# Reading a nanobody interface with holo-[acyl-carrier-protein] synthase

The starting design is a 112-residue nanobody (VHH) set against a largely helical face of bacterial holo-[acyl-carrier-protein] synthase.

Target sequence: MIKGIGIDIVRIARMEQAIARWGTPFLTRIFHPEEIAYSQRQARPGQHFSARFAAKEALLKSLQTGIGSGIAWREIVVRTAPNGAPRLDLQGKARCIAEARGVRQIYLSLSHDQDYAIAQVILEGENR

Starting nanobody: EVQLVESGGGLVQAGGSLRLSCVASGININLSMLAWYRQPPGNERDWVATILEDFTKYADSVKGRFTVSRDNAKNTLYLQMNSLEPEDTATYYCWDFFSDIWGQGTLVTVSS

Structure prediction before any mutation:
């Protein structure tokens, strides 16, 4: 049973401007250390930060929580599977909310061009 | 739909204090990166302060005098302005980075 769907688009230039303007304090509040390390290794770090932020936004939209009381951005973590596919790992309050909603599986797809990054999230759970 | 509504502007003497409010709807202010900007008469908008979670940053011209804060229960952003100077005279706007939405502004006039 599909428990929710979310999609988000992020303009890469705006992400790059935020990173340039506010630096490490901005990055560490939005991104998990693993996401920062991964993105900074890439040829265009801003592109990868934008995709990860889009994934976090898409996840929040898919949960339809209205007000995300207590969820921090860092609790929604984009990781890379051994086959190279991106996946979401929820921690803390984000995990608790998803579990309370009966979410059993999270699907993530990322894409980008020169100007934009996009993420789509599908939440799947038991029919019960 | 995202809306930001500023209030609290007015006339104040130099050296005085004023607290601006920005009430948000359609966004969760707790997760937002929010900023105050100001537009002096006849000039461009200038950045004043930014808040994201516990991170705050201020323009050099207001550092030590202005404090940005928020009340998540009221979904409201604040700007406490102390030791006001005539150069602080401007229309003050709040702005949400992630939605790129601006408020309509509130006028602050600081008299000599």
């Amino acid at each position: 049973m599909i428990k929710g769907i979310g999609i988000d688009i992020v303009r890469i230039a705006r992400m790059e401007q935020a990173i340039a303007r506010w630096g490490t304090p901005f990055l560490t509040r939005i991104f998990h250390p693993e996401e920062i390390a991964y993105s900074q290794r890439q040829a265009r770090p801003g592109q990868h930060f934008s995709a990860r932020f889009a994934a976090k936004e898409a996840l929040l939209k898919s949960l339809q929580t209205g007000i995300g009381s207590g969820i921090a951005w860092r609790e929604i973590v984009v990781r890379t599977a051994p086959n190279g596919a991106p996946r979401l790992d929820l921690q803390g309050k984000a995990r608790c909310i998803a579990e309370a909603r009966g979410v059993r599986q999270i699907y993530l797809s990322l894409s980008h061009d020169q100007d934009y990054a996009i993420a789509q999230v599908i939440l799947e759970g038991e029919n019960r | 739909e995202v809306q930001l509504v500023e209030s609290g502007g007015g006339l104040v003497q130099a050296g005085g204090s004023l607290r601006l409010s920005c009430v948000a709807s359609g966004i969760n202010i707790n997760l937002s990166m929010l900023a105050w900007y100001r537009q002096p008469p006849g000039n461009e908008r200038d950045w004043v302060a930014t808040i994201l979670e516990d991170f705050t940053k201020y323009a050099d011209s207001v550092k030590g005098r202005f404090t940005v804060s928020r009340d998540n229960a009221k979904n409201t952003l604040y700007l406490q302005m102390n030791s006001l100077e005539p150069e602080d005279t401007a229309t003050y706007y709040c702005w949400d980075f992630f939605s790129d939405i601006w408020g309509q502004g509130t006028l602050v006039t600081v008299s000599s």

Numbering runs sequentially along each chain and follows no antibody scheme. Nothing here has been made or tested: structures and outcomes alike are computed.

In CDR1, the binder's Met33 rests on target Trp22 and Phe26, while Leu31 meets target Trp73. CDR2 covers target Trp22, Pro25, Phe26, Arg29 and Ile30, and its Glu53 and Asp54 pair with target Arg74 and Arg29, respectively. In CDR3, Phe97 lies against target Arg14 and Ala18, and Phe98 against target Phe53 and Trp73.

Every replacement is in the binder. Each variant is compared with the parent sequence, meaning the best design up to that point.

## 1. Asn28→Thr/Glu53→Arg/Phe98→Pro

The predicted interface of this variant is worse than that of the parent sequence. Arg53 gives up the salt bridge to target Arg74 and brings a positive charge near target Arg29. Pro98 keeps target Trp73 but loses Phe53, Thr28 leaves target Ile67, and the pose shifts. Charge repulsion is a plausible cost, though it is not isolated.

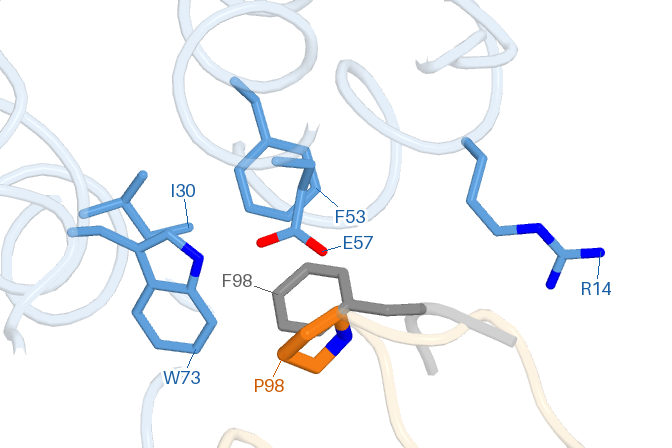
Phe98→Pro near target Ile30, Phe53 and Trp73, with the old side chain gray, the new one orange and target residues blue. Each close-up shows one of several predicted models, with close polar atoms joined by dashes; only those that persist from model to model count as bonds in the text.

## 2. Asn30→Lys/Asp54→Asn

The model indicates that this pair greatly impairs recognition of the target. Neutral Asn54 cannot keep the salt bridge to target Arg29, and Lys30 finds no lasting partner. The binder shifts, and Leu31 leaves target Trp73. Glu53 takes over the pairing with target Arg29, apparently without making up the loss.

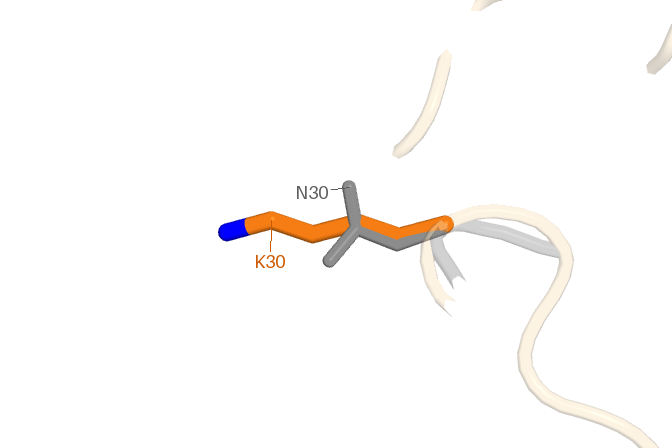
Asn30→Lys, with the old binder laid onto the new pose and no target residue near enough to draw.

## 3. Met33→Val/Thr50→Ile/Phe55→Asp

Relative to the parent sequence, these replacements sharply lower predicted affinity. The shorter Val33 reaches target Phe26 but no longer Trp22, which Ile50 still touches. Asp55 loses the old ring's contacts with target Pro25 and Arg29, and the shifted pose breaks the Asp54 salt bridge. Thinner nonpolar coverage is a likely cause.

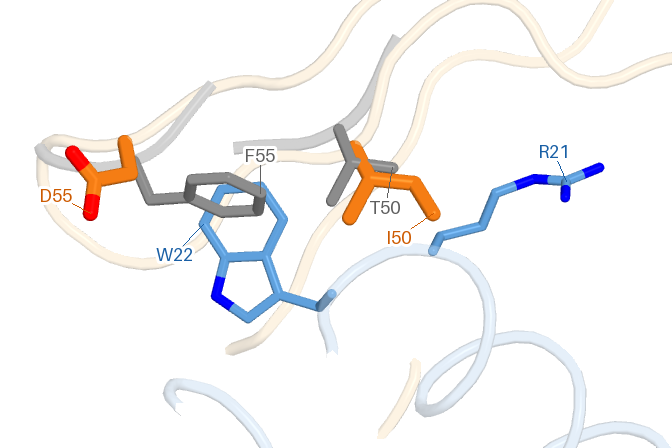
Phe55→Asp and Thr50→Ile near target Arg21 and Trp22, with the old binder laid onto the new pose.

## 4. Asn30→His/Phe97→Gln/Phe98→Tyr

Predicted binding deteriorates severely after these replacements. The model cannot place the binder reliably, so there are no new contacts to interpret. Both CDR3 phenylalanines become more polar, which may suit their largely nonpolar surroundings poorly.

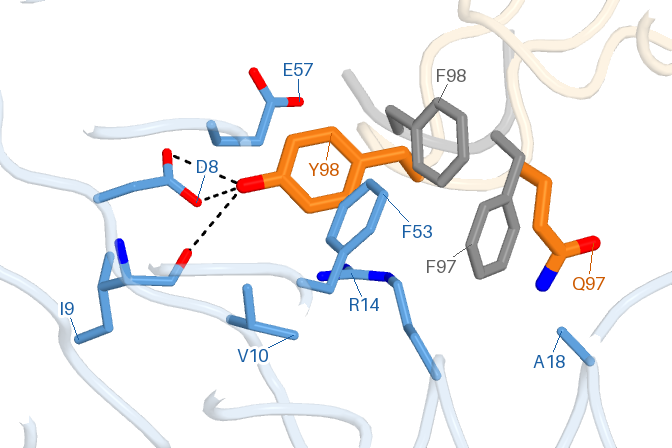
Phe98→Tyr and Phe97→Gln, with target residues including Arg14, Ala18, Phe53 and Glu57.

## 5. Met33→Ile/Thr50→Val/Phe97→Trp

This variant has a better predicted interface than the parent sequence. Trp97 keeps the backbone hydrogen bond to target Arg14 and the packing on Arg14 and Ala18, and its larger ring adds target Met15, Trp22, Phe26, Ile30 and Phe53. Ile33 and Val50 retain their predecessors' partners. As the pose adjusts, Leu31 moves from target Trp73 to Ile67, and Glu53 pairs with target Arg29.

Fuller occupation of a hydrophobic pocket is the natural inference, although three residues change together. All three replacements carry forward.

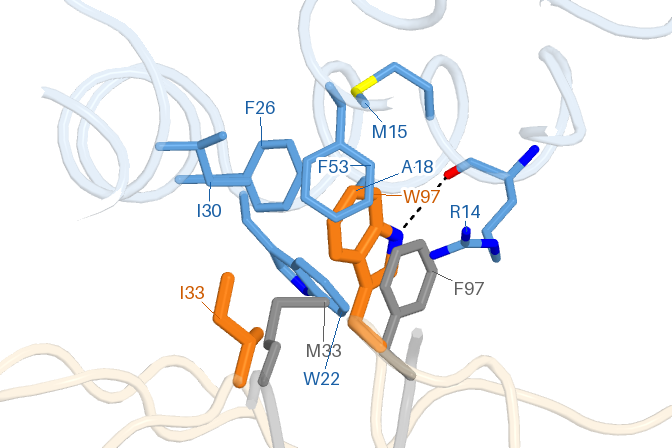
Phe97→Trp and Met33→Ile among target Arg14, Met15, Ala18, Trp22, Phe26, Ile30 and Phe53.

## 6. Ala35→Tyr/Phe98→Tyr

According to the model, these tyrosines strongly impair recognition. Tyr35 in CDR1 hydrogen-bonds to target Trp22. Tyr98 hydrogen-bonds to target Asp8 and touches Glu57, but abandons Ile30 and Trp73. The pose shifts, and Ile33 loses target Trp22. New hydrogen bonds need not repay disturbed packing.

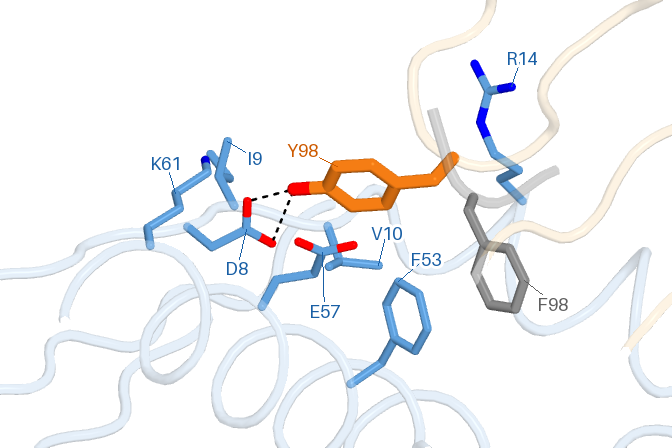
Phe98→Tyr, with target residues including Asp8, Phe53 and Glu57.

## 7. Ile29→Val/Asn30→Arg/Val50→Thr

These replacements keep predicted affinity at about the level of the parent sequence, which is retained. Binder positions 29 and 30 make no persistent target contact before or after. Thr50, similar in shape to valine, still packs on target Trp22 and adds a hydrogen bond to it. Either side chain seems acceptable here.

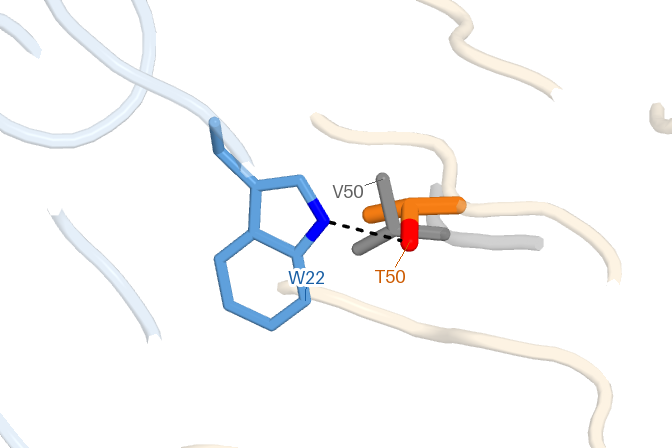
Val50→Thr beside target Trp22.

## 8. Val50→Thr/Trp97→Phe

Modelled binding declines with this pair. Thr50 behaves as before, while Phe97 keeps target Arg14, Ala18, Phe26 and Phe53 but loses Met15, Trp22 and Ile30. Since variant 7 tolerates Thr50, the smaller ring at 97 is the probable cause.

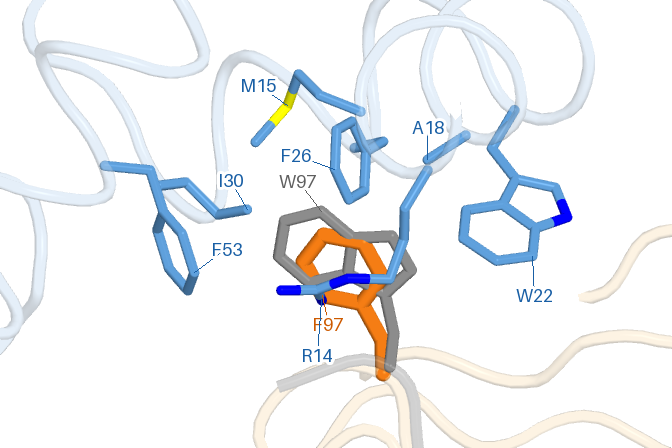
Trp97→Phe among target Arg14, Met15, Ala18, Trp22, Phe26, Ile30 and Phe53.

## 9. Leu31→Phe/Ala35→Phe/Glu53→Gln

The predicted interface is far worse than that of the parent sequence, and no dependable pose emerges. In the parent, Leu31 touches target Ile67, Ala35 touches target Trp22, and Glu53 pairs with target Arg29. Two added rings might crowd CDR1, but no contacts are available to confirm this.

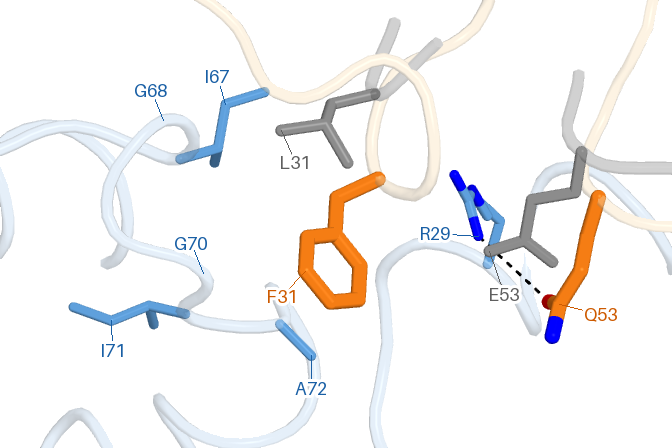
Leu31→Phe and Glu53→Gln, with target residues including Arg29 and Ile67.

## 10. Phe55→Ser/Trp97→Tyr/Phe98→Asn

In the model, this combination impairs recognition. Tyr97, like phenylalanine in variant 8, misses target Met15, Trp22 and Ile30. Ser55 only grazes target Pro25, and Asn98 keeps target Trp73 while losing Ile30 and Phe53. Nonpolar contact shrinks at all three positions, so the cost may be shared.

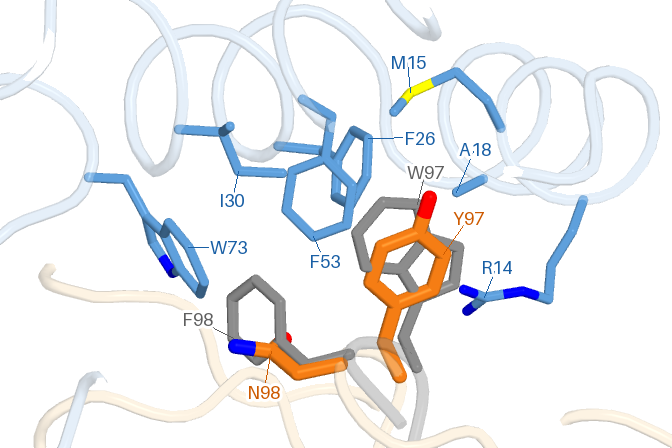
Trp97→Tyr and Phe98→Asn, with target residues including Met15, Ile30, Phe53 and Trp73.

## 11. Leu52→Met/Glu53→Gly

With the parent sequence as the baseline, this CDR2 pair raises predicted affinity. Leu52 touches target Pro25 and Arg29, whereas the longer, flexible Met52 also reaches Trp22 and Phe26. Gly53 gives up the salt bridge to target Arg29, so that pairing appears dispensable in this setting. Broader packing may explain the gain, though glycine could also relax the loop. Both replacements carry forward.

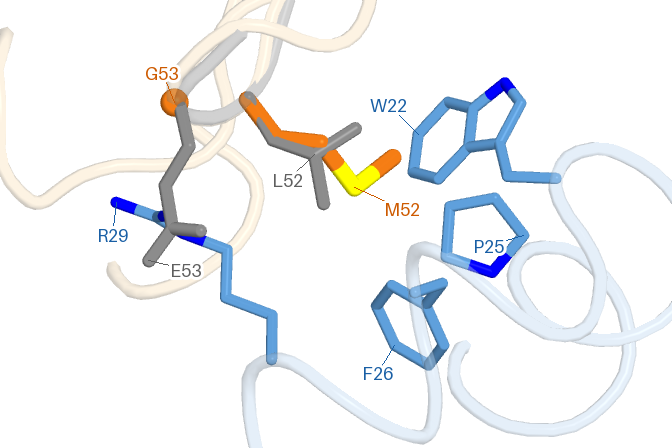
Leu52→Met and Glu53→Gly near target Trp22, Pro25, Phe26 and Arg29.

## 12. Asn30→Gly/Ser32→Lys/Ala35→Val

Binding is predicted to deteriorate after these CDR1 replacements. Gly30 preserves a backbone hydrogen bond to target Arg29, which Lys32, like the serine before it, merely brushes. Val35 packs more closely on target Trp22, while the binder's Trp95 loses that contact. The two may compete for space, but the contacts offer no clear explanation.

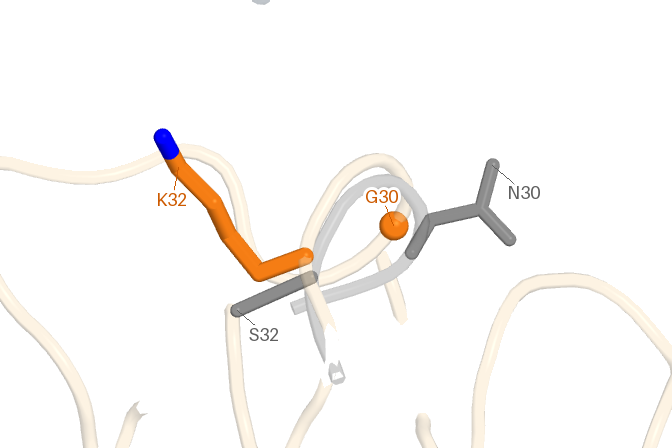
Asn30→Gly and Ser32→Lys, with no target residue near enough to draw.

## 13. Asn28→Thr/Leu31→Ser/Phe98→Val

The computed interface is better than that of the parent sequence. Thr28 just grazes target Gly68, Ser31 maintains contact with target Ile67, and Val98 keeps target Trp73 while releasing Ile30 and Phe53. Elsewhere, Ile33 gains target Ile30, Ala35 settles on target Trp22, and Trp97 adds a hydrogen bond to the backbone of target Arg14.

Smaller side chains may let their neighbors seat better. Size alone cannot be the rule, since variants with Pro98 or Asn98 fare worse than their parents. All three replacements carry forward.

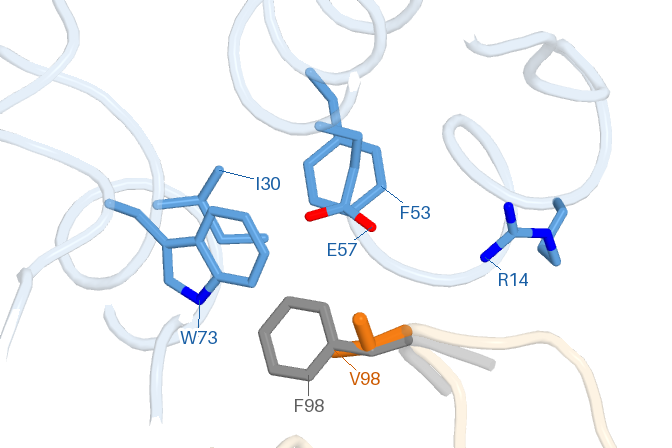
Phe98→Val, with target Arg14, Ile30, Phe53, Glu57 and Trp73.

## 14. Ser32→Ala/Val50→Thr/Trp97→Phe

The model suggests that these replacements weaken recognition. Ala32 stays marginal to target Arg29, and Thr50 again hydrogen-bonds to target Trp22. Phe97 loses target Ile30 and, lacking the indole NH, the hydrogen bond to the target's Arg14 backbone. This agrees with variant 8 in favoring tryptophan.

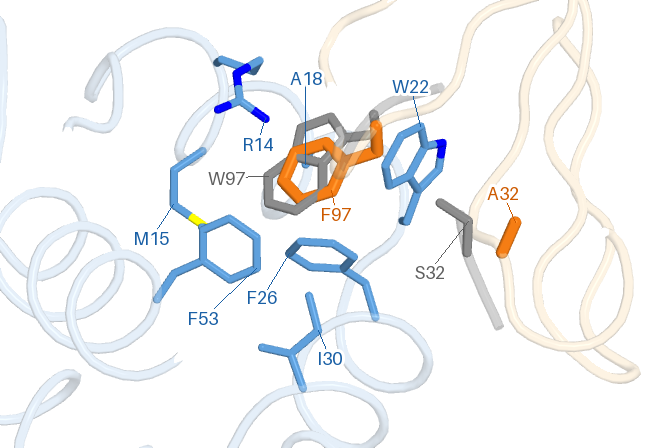
Trp97→Phe and Ser32→Ala, with target residues including Arg14, Trp22, Phe26 and Ile30.

## 15. Ile33→Gln/Val98→Phe/Asp100→Ala

Against the parent sequence, predicted affinity falls steeply, and the model finds no convincing pose. In the parent, Ile33 packs on target Trp22, Phe26, Arg29 and Ile30, while Asp100 forms salt bridges with target Arg11 and Arg14. A polar amide at 33 or the missing charge at 100 could be responsible. Phe98, present in earlier parents, seems a weaker suspect.

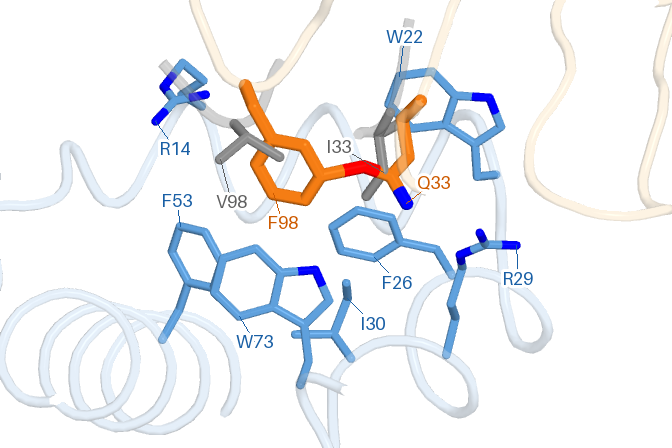
Ile33→Gln and Val98→Phe, with target residues including Trp22, Phe26, Ile30 and Trp73.

## 16. Ile33→Lys/Met52→Leu

Modelled binding deteriorates greatly with this pair. In a shifted pose, Lys33 leaves all of isoleucine's partners, touching target Phe53 and forming a salt bridge with target Glu57. Leu52 keeps target Trp22 and Phe26 but loses Pro25 and Arg29. The new ion pair appears to be poor compensation for the hydrophobic packing.

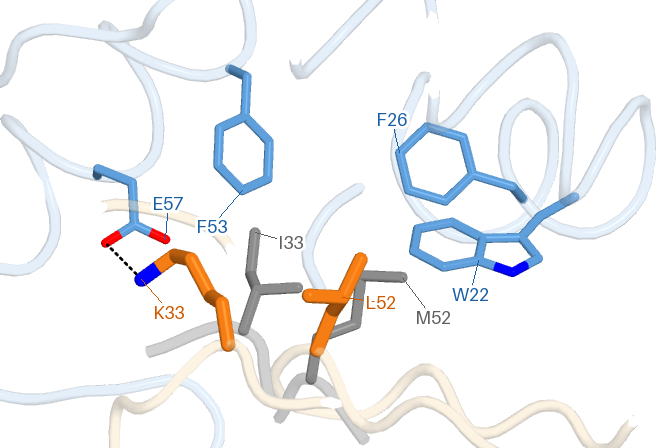
Ile33→Lys and Met52→Leu near target Trp22, Phe26, Phe53 and Glu57, with the old binder laid onto the new pose.

## 17. Ile33→Gln/Phe55→Asn/Asp100→Leu

The predicted interface is much worse than that of the parent sequence, with no trustworthy pose. As in variant 15, position 33 turns polar and position 100 loses its charge. Asn55 also removes the ring that rests on target Pro25. These effects cannot be separated.

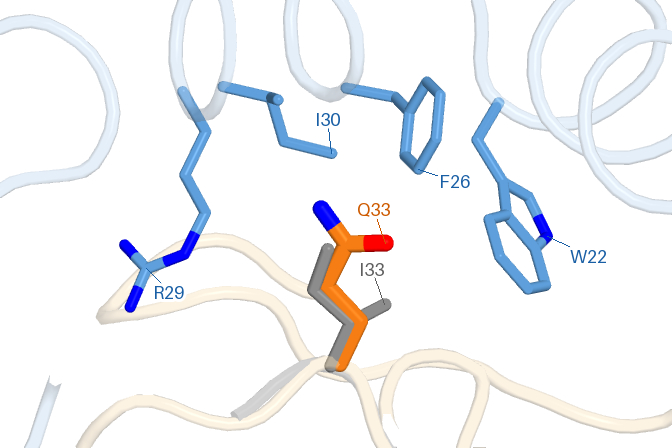
Ile33→Gln near target Trp22, Phe26, Arg29 and Ile30, with the variant laid onto the earlier design's pose.

## What the target asks of a binder

The best design overall is variant 13, which includes the replacements from variants 5 and 11. Its interface is confidently modelled, and it is predicted to bind far better than the starting design.

Final nanobody: EVQLVESGGGLVQAGGSLRLSCVASGITINSSILAWYRQPPGNERDWVAVIMGDFTKYADSVKGRFTVSRDNAKNTLYLQMNSLEPEDTATYYCWDWVSDIWGQGTLVTVSS

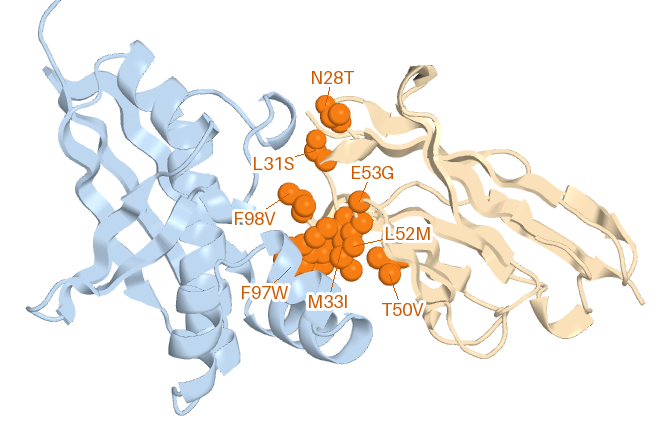
The final complex, with the target pale blue, the binder pale orange and side chains that differ from the start as orange spheres.

The predictions favor close nonpolar packing around target Trp22, Phe26 and Ile30. The clearest preference is for tryptophan at binder position 97, which spans the pocket and hydrogen-bonds to target Arg14. Ile33 and Met52 cover the adjoining surface, Phe55 rests on target Pro25, and valine or threonine suits position 50. Compact Val98 and Ser31, together with Gly53, belong to favored combinations, although none is tested alone.

Polar contacts frame this patch. The binder's Asp100 pairs with target Arg11 and Arg14, while Tyr37 and Lys57 hydrogen-bond to target Arg21. Keeping the acid at 100 looks prudent, though it is only ever removed together with Ile33.

With the caution that replacements always come in groups, the predictions argue against polar or charged side chains at binder positions 33 and 55, anything larger than alanine at 35, tyrosine at 98, and a smaller ring at 97. They also discourage giving up hydrophobic packing in exchange for a new hydrogen bond or salt bridge.